Biochemist: The target is a TFIIS N-terminal domain-containing protein from Oryzeae: MVFQVPHQHWKRFLRAFTSVNEAIEAANPAISRAEFRNTSLKILEMLINENDAARAQELCVVLDDIMIQSLRTLEMVTVKPEMLASTDLVQDVGDLGKHESERVRGLATGIVRGWKASVKAELVKAAAAMEKLS

The starting antibody Fv, numbered sequentially along each chain, is: VH: QVQLQHSGGGLEQPGGSLRISCAASGFDDDDYDESWVRQAPGKGLQWVSTISGYGGTTHYADSVRGRFTVSRDTSKNMVYLQMNSLRVEDTALYYCVKGDGVFDFWGQGTLVTVSS VL: DIQMTQSPATLSVSPGETVTLSCRASQSVGFDYAWYRHKAGQAPMILVSGANPQHSGAPARFSGSGYGTEFTLTITSLQSEDFAVYYCLQDYKRRGTFGQGTKVEVK

Here is the predicted structure of the unmutated complex.
């Protein structure tokens, strides 16, 4: 399917690149996201200036692939509940559930569901610990 | 067409409270972030607060954190700014703003005056 | 917070001229920025953003350029309504900051 305004497709999800990259780095400082940031910004600049619909669609697919790879990396790191509570990470990844790519939507939705389960498990552990301290 | 209608402005004393409101109409999507921006007399524009479209996460400028609360009633298409512990420097024209990213749509503003 | 520094502070020009306004962020904001025209007695109007450097809701004479830390607004063929104050905004991570404004006035 060809988007009529491809760069507008990604406009509403630009924050997700920032949030995902920062979450990965915060969870594991040994993982540098500098190359991914630079590449995604360059591809976005190309998309914004692209007038040909087929070329613009190709650039959107590249951005989809970069996001998918970034989300798979995000799955592999341990995101602390504090980060979920204190940043827009859940909001920005959750918003990808409205992305036009099923590959992006499915991965993002699965990540949010996994975080929900992980936070719930941590709350149960915390409640048990509080009971022992009383 | 899209409209952002302000209400609730007026005069208060320092230390007082005031709630300002904004009604949205004509928008076909409720995923926009909603923000308040103000302009004090003779000054530039200043961002005050934002409530995110997805999830309703709130953000505040340091100058208002702890005193102002932004909220939304999506069933009524309303955005509110509750302003407590008002100070003279809160005197400004307050704009409500909606955007998908940056601030795309602006209301005409409502004046809040704080003076003793 | 991220500081936005506009230049020039004031610009004196004649109708029909082409001008370029500049804005610099203290750290990268990617494409999370926009330019606004603010005429006295009216609400600010979005002109362009990083993701929409030729915004369909604004006159075609306005175009934006840049990302990261340096951004420009170009106005071709200034009209009478363009003598106003212009603001750049960043809203990286939903924490907005406006520049101090650029006043464009008739020469």
């Amino acid at each position: 399917m060809v988007f009529q305004v491809p760069h507008q497709h990604w406009k509403r999800f630009l924050r997700a690149f920032t949030s995902v990259n920062e979450a990965i780095e915060a969870a594991n400082p040994a993982i540098s996201r500098a190359e991914f940031r630079n590449t995604s910004l360059k591809i976005l600049e190309m998309l914004i200036n692209e007038n040909d619909a087929a070329r613009a669609q190709e650039l959107c697919v590249v951005l989809d692939d970069i996001m998918i790879q970034s989300l798979r990396t995000l799955e592999m790191v341990t995101v602390k509940p504090e980060m979920l509570a204190s940043t827009d990470l859940v909001q920005d990844v959750g918003d990808l559930g409205k992305h036009e790519s099923e590959r992006v939507r499915g991965l993002a939705t699965g990540i949010v569901r996994g975080w929900k389960a992980s936070v719930k498990a941590e709350l149960v552990k915390a409640a048990a610990a509080m009971e022992k301290l009383s | 067409q899209v409209q952002l209608q302000h209400s609730g402005g007026g005069l208060e004393q320092p230390g007082g409270s005031l709630r300002i409101s904004c009604a949205a109409s004509g928008f076909d999507d409720d995923d926009y972030d909603e923000s308040w921006v103000r302009q004090a007399p003779g000054k530039g524009l200043q961002w005050v607060s934002t409530i995110s479209g997805y999830g309703g996460t709130t953000h505040y400028a340091d100058s208002v954190r702890g005193r102002f609360t932004v909220s939304r009633d999506t069933s009524k298409n309303m955005v509110y700014l509750q302003m407590n512990s008002l100070r003279v420097e809160d005197t400004a024209l307050y704009y409500c703003v909606k955007g998908d990213g940056v601030f795309d749509f602006w209301g005409q503003g409502t004046l809040v005056t704080v003076s003793s | 917070d991220i500081q936005m520094t506009q230049s020039p502070a004031t610009l004196s020009v004649s109708p029909g001229e082409t001008v370029t306004l500049s804005c610099r962020a203290s750290q990268s904001v990617g494409f999370d920025y926009a330019w606004y025209r603010h005429k006295a007695g009216q609400a600010p109007m979005i002109l362009v953003s990083g993701a929409n450097p030729q915004h369909s809701g604004a006159p075609a004479r306005f175009s934006g350029s840049g990302y990261g830390t340096e951004f420009t607004l170009t106005i071709t063929s200034l009209q009478s309504e363009d003598f106003a104050v212009y603001y750049c905004l960043q809203d990286y991570k939903r924490r907005g900051t406006f520049g101090q404004g650029t006043k464009v006035e008739v020469k």

Structural biologist: All structures and binding effects here are computed predictions, not experimental findings.

Biochemist: Heavy-chain G101 has a backbone hydrogen bond with target R15; light-chain F31 rests against target L41, L44, E45 and I48. Would heavy-chain G101W + light-chain F31I leave binding unaffected?

Structural biologist: No, predicted binding drops sharply. No reliable complex emerges, so contacts cannot explain why.

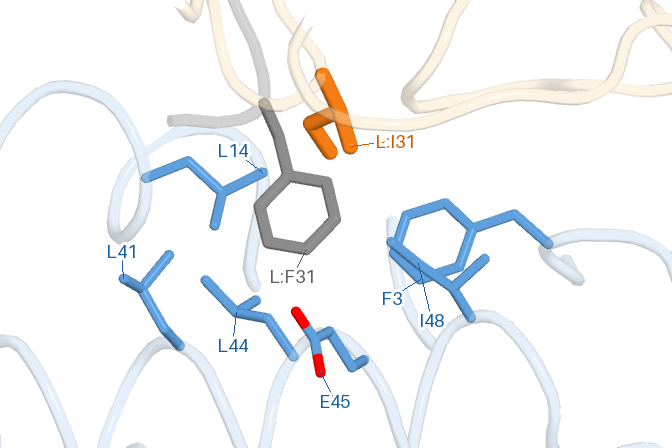
Light-chain F31I (old side chain gray, new orange) near target L41, L44, E45 and I48 (blue). Here and below, any dashes link polar atoms that lie close in one sampled model; some don't hold up in repeat predictions, and the text doesn't count them.

Biochemist: Light-chain Y92 touches target T18, and light-chain K93 pairs with target E22. Does Y92L + K93R bind better?

Structural biologist: Yes, it is predicted to, and becomes the parent. Both contacts persist, and the leucine adds a backbone hydrogen bond to target R15, which may help.

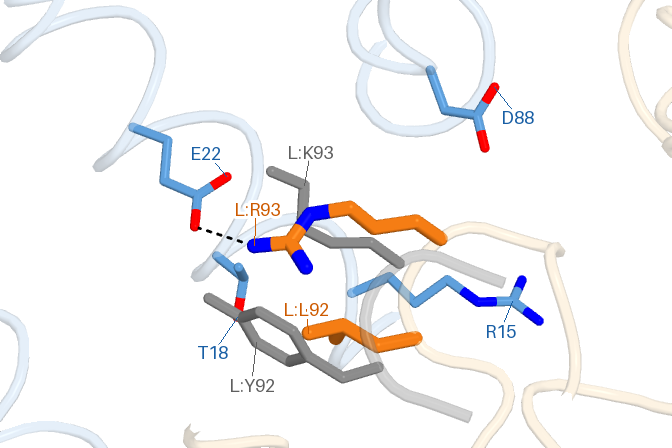
Light-chain Y92L + K93R with target R15, T18 and E22.

Biochemist: Heavy-chain H59 hydrogen-bonds to target D88; light-chain R93 pairs with target E22. How does heavy-chain H59R + light-chain R93K rank against the parent?

Structural biologist: The parent is predicted to bind more strongly. Both new residues form salt bridges with those partners, but light-chain packing on target E45 and T18 disappears, perhaps outweighing them.

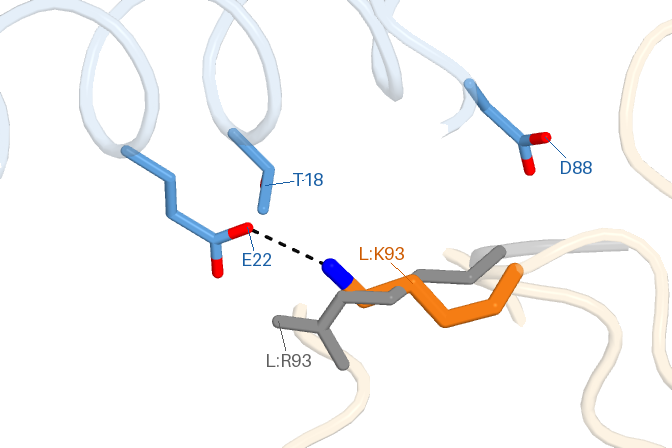
Light-chain R93K with target T18, E22 and D88.

Biochemist: Heavy-chain S52 grazes target Q91; light-chain A51 touches target K11 and has a backbone hydrogen bond with H7. Is heavy-chain S52T + light-chain A51T worth pursuing?

Structural biologist: No, modelled binding is worse. The light-chain threonine keeps the hydrogen bond but loses target K11, so branching may fit poorly there.

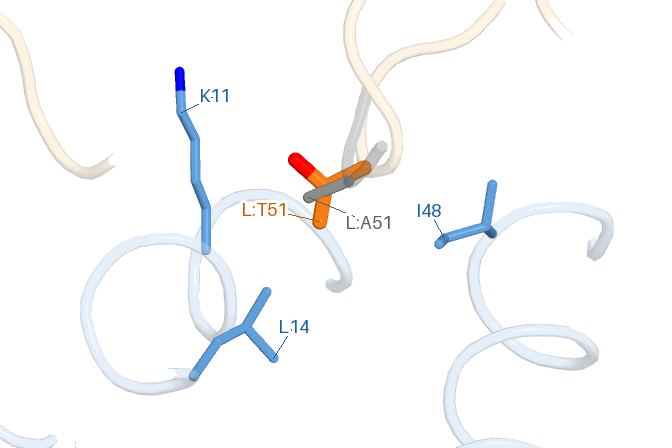
Light-chain A51T with target K11, L14 and I48.

Biochemist: Light-chain F31 covers the target's L41 patch, and light-chain L92 meets target R15 and T18. Does F31Y + L92Y weaken the interaction?

Structural biologist: Yes, in the prediction. Light-chain Y92 trades those contacts for a hydrogen bond to target E22, and light-chain Y31 and Y67 no longer reach target E45. Either loss could matter.

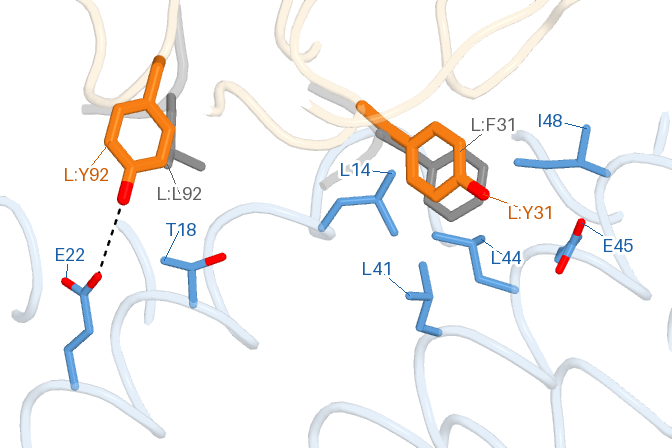
Light-chain F31Y + L92Y with target T18, E22, L41, L44, E45 and I48.

Biochemist: Light-chain D32 skims target L14 and R15; light-chain D91 holds that arginine by a salt bridge and backbone hydrogen bond. Would D32G + D91F leave binding unchanged?

Structural biologist: No, computed binding falls steeply, with no dependable docking arrangement. A bulky, nonpolar ring plausibly suits this polar site badly.

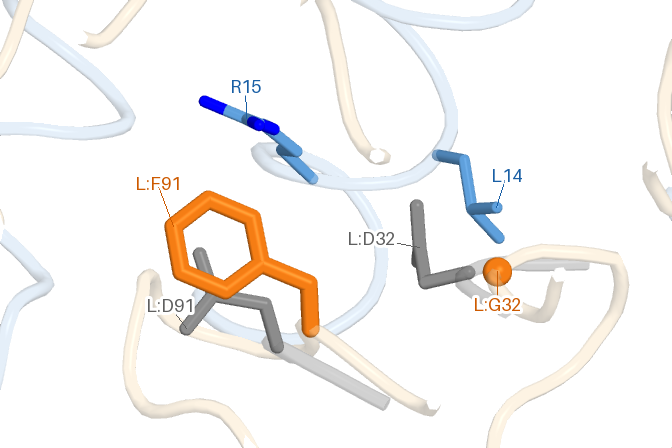
Light-chain D32G + D91F with target L14 and R15.

Biochemist: Heavy-chain T57 packs against and hydrogen-bonds to target Q91; heavy-chain G101 only brushes target R15 in this parent. Does T57A + G101N improve binding?

Structural biologist: Yes, predicted binding improves, making this the parent. The alanine keeps only the packing. The asparagine touches target K11 and makes a backbone hydrogen bond to R15, while heavy-chain D100 pairs with target K11. These gains may outweigh the lost bond.

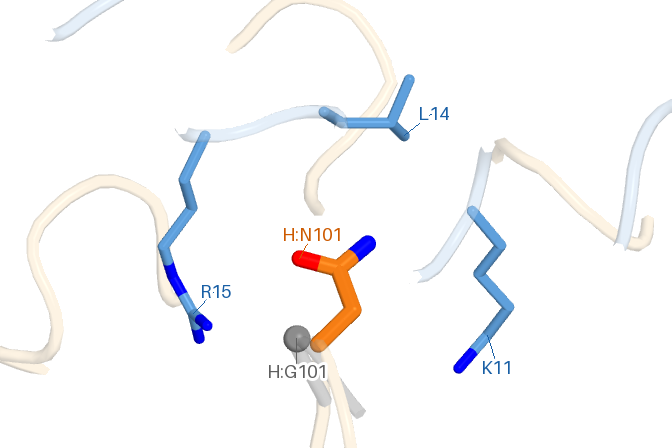
Heavy-chain G101N with target K11, L14 and R15.

Biochemist: Heavy-chain D33 and light-chain D91 both form salt bridges with target R15. Which binds more strongly, heavy-chain D33S + light-chain D91E or the parent?

Structural biologist: The parent, by a wide predicted margin. The glutamate preserves its contacts, but the serine makes no steady ones. Losing an acid beside the arginine probably hurts, though the longer glutamate may contribute.

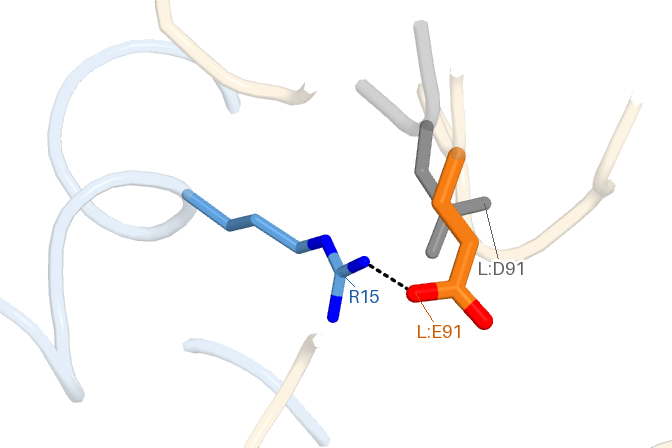
Light-chain D91E with target R15.

Biochemist: Heavy-chain N101 meets target K11 and R15; light-chain S49 hardly reaches that lysine. Is heavy-chain N101W + light-chain S49Y worth taking further?

Structural biologist: No, expected binding is worse. Both rings touch target K11, and the tryptophan also contacts R12, R15 and D95. However, heavy-chain D31 loses its salt bridges to target R12 and K98, suggesting that bulk displaces useful pairings.

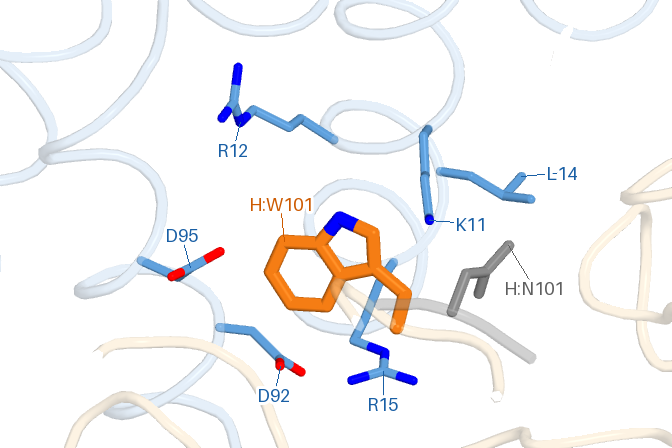
Heavy-chain N101W with target K11, R12, R15 and D95.

Biochemist: Heavy-chain Y54 lies against target Q91, G94 and D95, and heavy-chain A57 against target Q91. Does Y54G + A57I weaken binding?

Structural biologist: No, predicted binding is essentially unaffected, so the parent stays. The isoleucine retains target Q91 while the glycine scarcely touches it. The ring seems dispensable, unless other changes compensate.

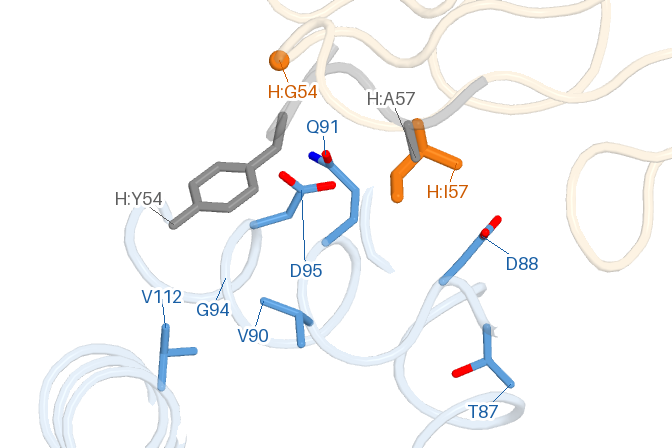
Heavy-chain Y54G + A57I with target Q91, G94 and D95.

Biochemist: Light-chain D32 grazes target L14, and light-chain D91 pairs with target R15. Is it true that D32G + D91N leaves binding unaffected?

Structural biologist: Yes, essentially, as modelled; the parent stays. The asparagine loses the salt bridge but keeps the backbone hydrogen bond. Since phenylalanine fares badly alongside the same glycine, size and polarity may matter more than charge.

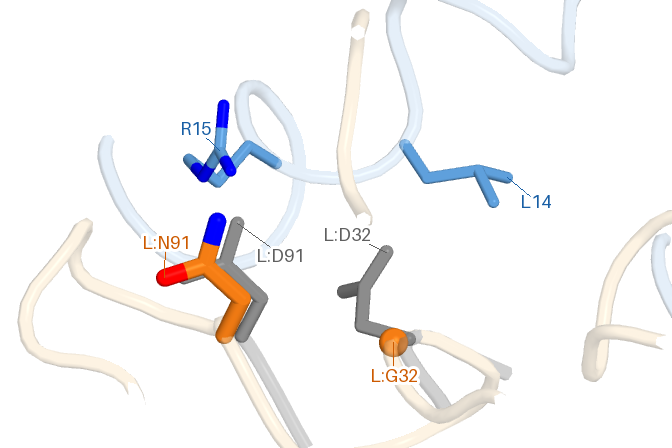
Light-chain D32G + D91N with target L14 and R15.

Biochemist: Heavy-chain Y54 covers target Q91, G94 and D95; light-chain N52 skims target H7 and Q8. Does heavy-chain Y54S + light-chain N52S bind better?

Structural biologist: No, predicted binding is similar, and neither mutation is kept. Heavy-chain S54 hydrogen-bonds to target Q91 and D95, perhaps replacing the ring's packing. Light-chain S52 stays peripheral.

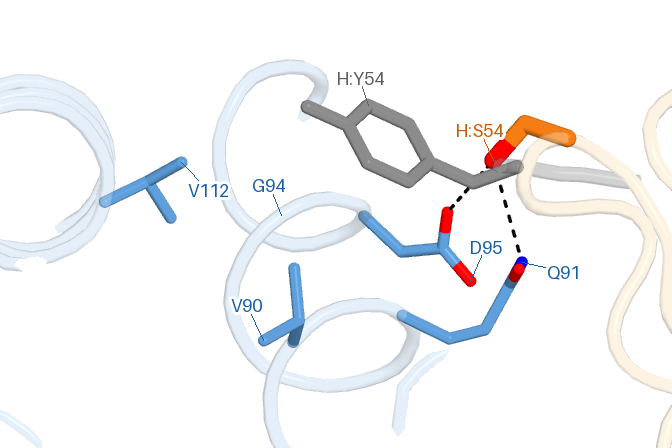
Heavy-chain Y54S with target Q91, G94 and D95.

Biochemist: Heavy-chain V102 brushes target K11; light-chain D91 holds target R15. How does heavy-chain V102Y + light-chain D91E compare with the parent?

Structural biologist: The parent's computed binding is stronger. The tyrosine packs against target K11, while the glutamate keeps the salt bridge but loses the backbone hydrogen bond. Its length may be awkward, though no step isolates it.

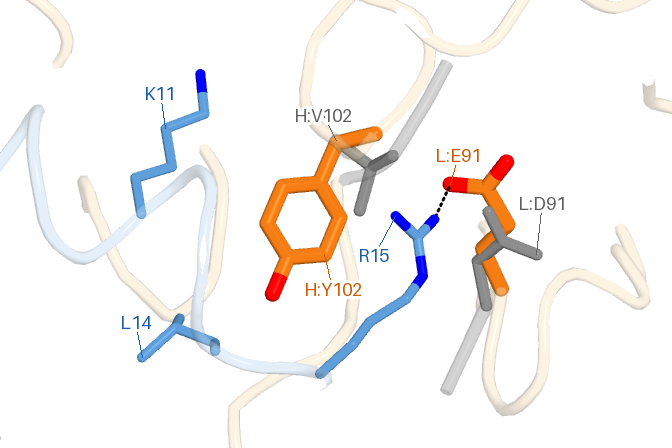
Heavy-chain V102Y + light-chain D91E with target K11, L14 and R15.

Biochemist: Heavy-chain Y54 sits on the target's Q91 patch, and light-chain F31 on its L41 patch. Is heavy-chain Y54H + light-chain F31W worth pursuing?

Structural biologist: No, predicted binding is far worse. The histidine keeps the tyrosine's contacts, but the tryptophan loses target L41 and L44, suggesting it is too large for that hydrophobic patch.

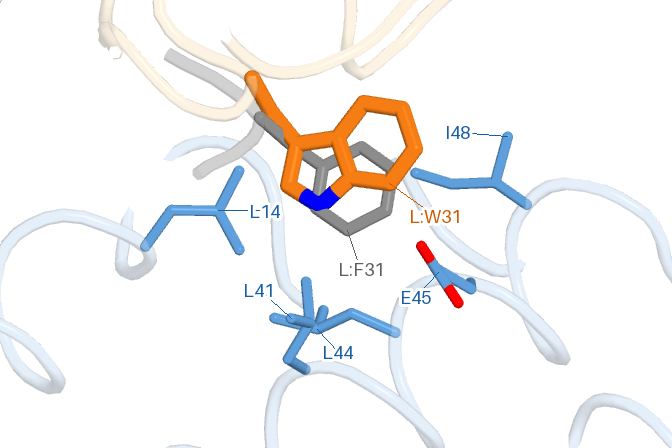
Light-chain F31W with target L41, L44, E45 and I48.

Biochemist: Heavy-chain G53 has no stable target contact; light-chain D32 hardly reaches target L14. Does heavy-chain G53S + light-chain D32I weaken the interaction?

Structural biologist: No, the modelled interaction tightens, and both mutations are kept. The serine makes no steady contact, while the isoleucine packs against target L14 and R15. A nonpolar side chain probably suits that leucine and the arginine's stem, though the serine could help indirectly.

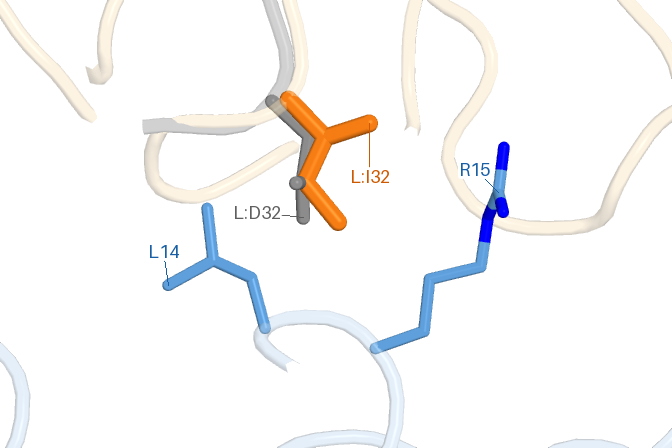
Light-chain D32I with target L14 and R15.

Biochemist: Heavy-chain Y54 touches target Q91 and G94; light-chain R94 sits against target R15 and pairs with D88, D92 and D95. Would heavy-chain Y54S + light-chain R94F leave binding unaffected?

Structural biologist: No, predicted binding plunges. The serine hydrogen-bonds to target D95; the phenylalanine touches target R15, D88 and Q91 but cannot form salt bridges. Their loss is the likelier cause, since an earlier step tolerates this serine.

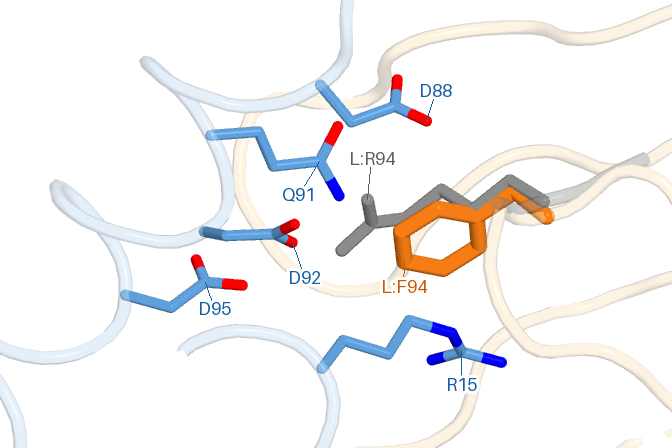
Light-chain R94F with target R15, D88, Q91, D92 and D95.

Biochemist: Which design is best overall?

Structural biologist: Heavy-chain G53S + T57A + G101N with light-chain D32I + Y92L + K93R, predicted to bind far better than the start: VH: QVQLQHSGGGLEQPGGSLRISCAASGFDDDDYDESWVRQAPGKGLQWVSTISSYGGATHYADSVRGRFTVSRDTSKNMVYLQMNSLRVEDTALYYCVKGDNVFDFWGQGTLVTVSS VL: DIQMTQSPATLSVSPGETVTLSCRASQSVGFIYAWYRHKAGQAPMILVSGANPQHSGAPARFSGSGYGTEFTLTITSLQSEDFAVYYCLQDLRRRGTFGQGTKVEVK

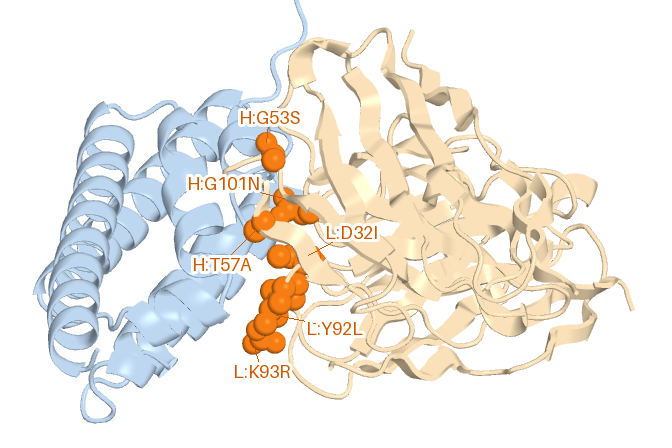
The final complex, target pale blue and binder pale orange, with mutated side chains as orange spheres.

Biochemist: What does this target want from a binder?

Structural biologist: The predictions favor complementary charges: heavy-chain D29, D31 and D100 facing target R12, heavy-chain D33 facing target R15, light-chain R93 facing target E22, and light-chain R94 facing target D88, D92 and D95. They also favor compact polar residues at light-chain 91 and heavy-chain 101, with backbone hydrogen bonds to target R15.

For packing, they prefer light-chain F31 on the target's L41 patch, light-chain I32 on target L14, and light-chain L92 on target T18. Heavy-chain 54 appears tolerant.

They disfavor replacing light-chain F31 or R94, removing heavy-chain D33's charge, enlarging light-chain 91, and tryptophan at heavy-chain 101. Because the mutations come in pairs, each single-position preference remains an inference.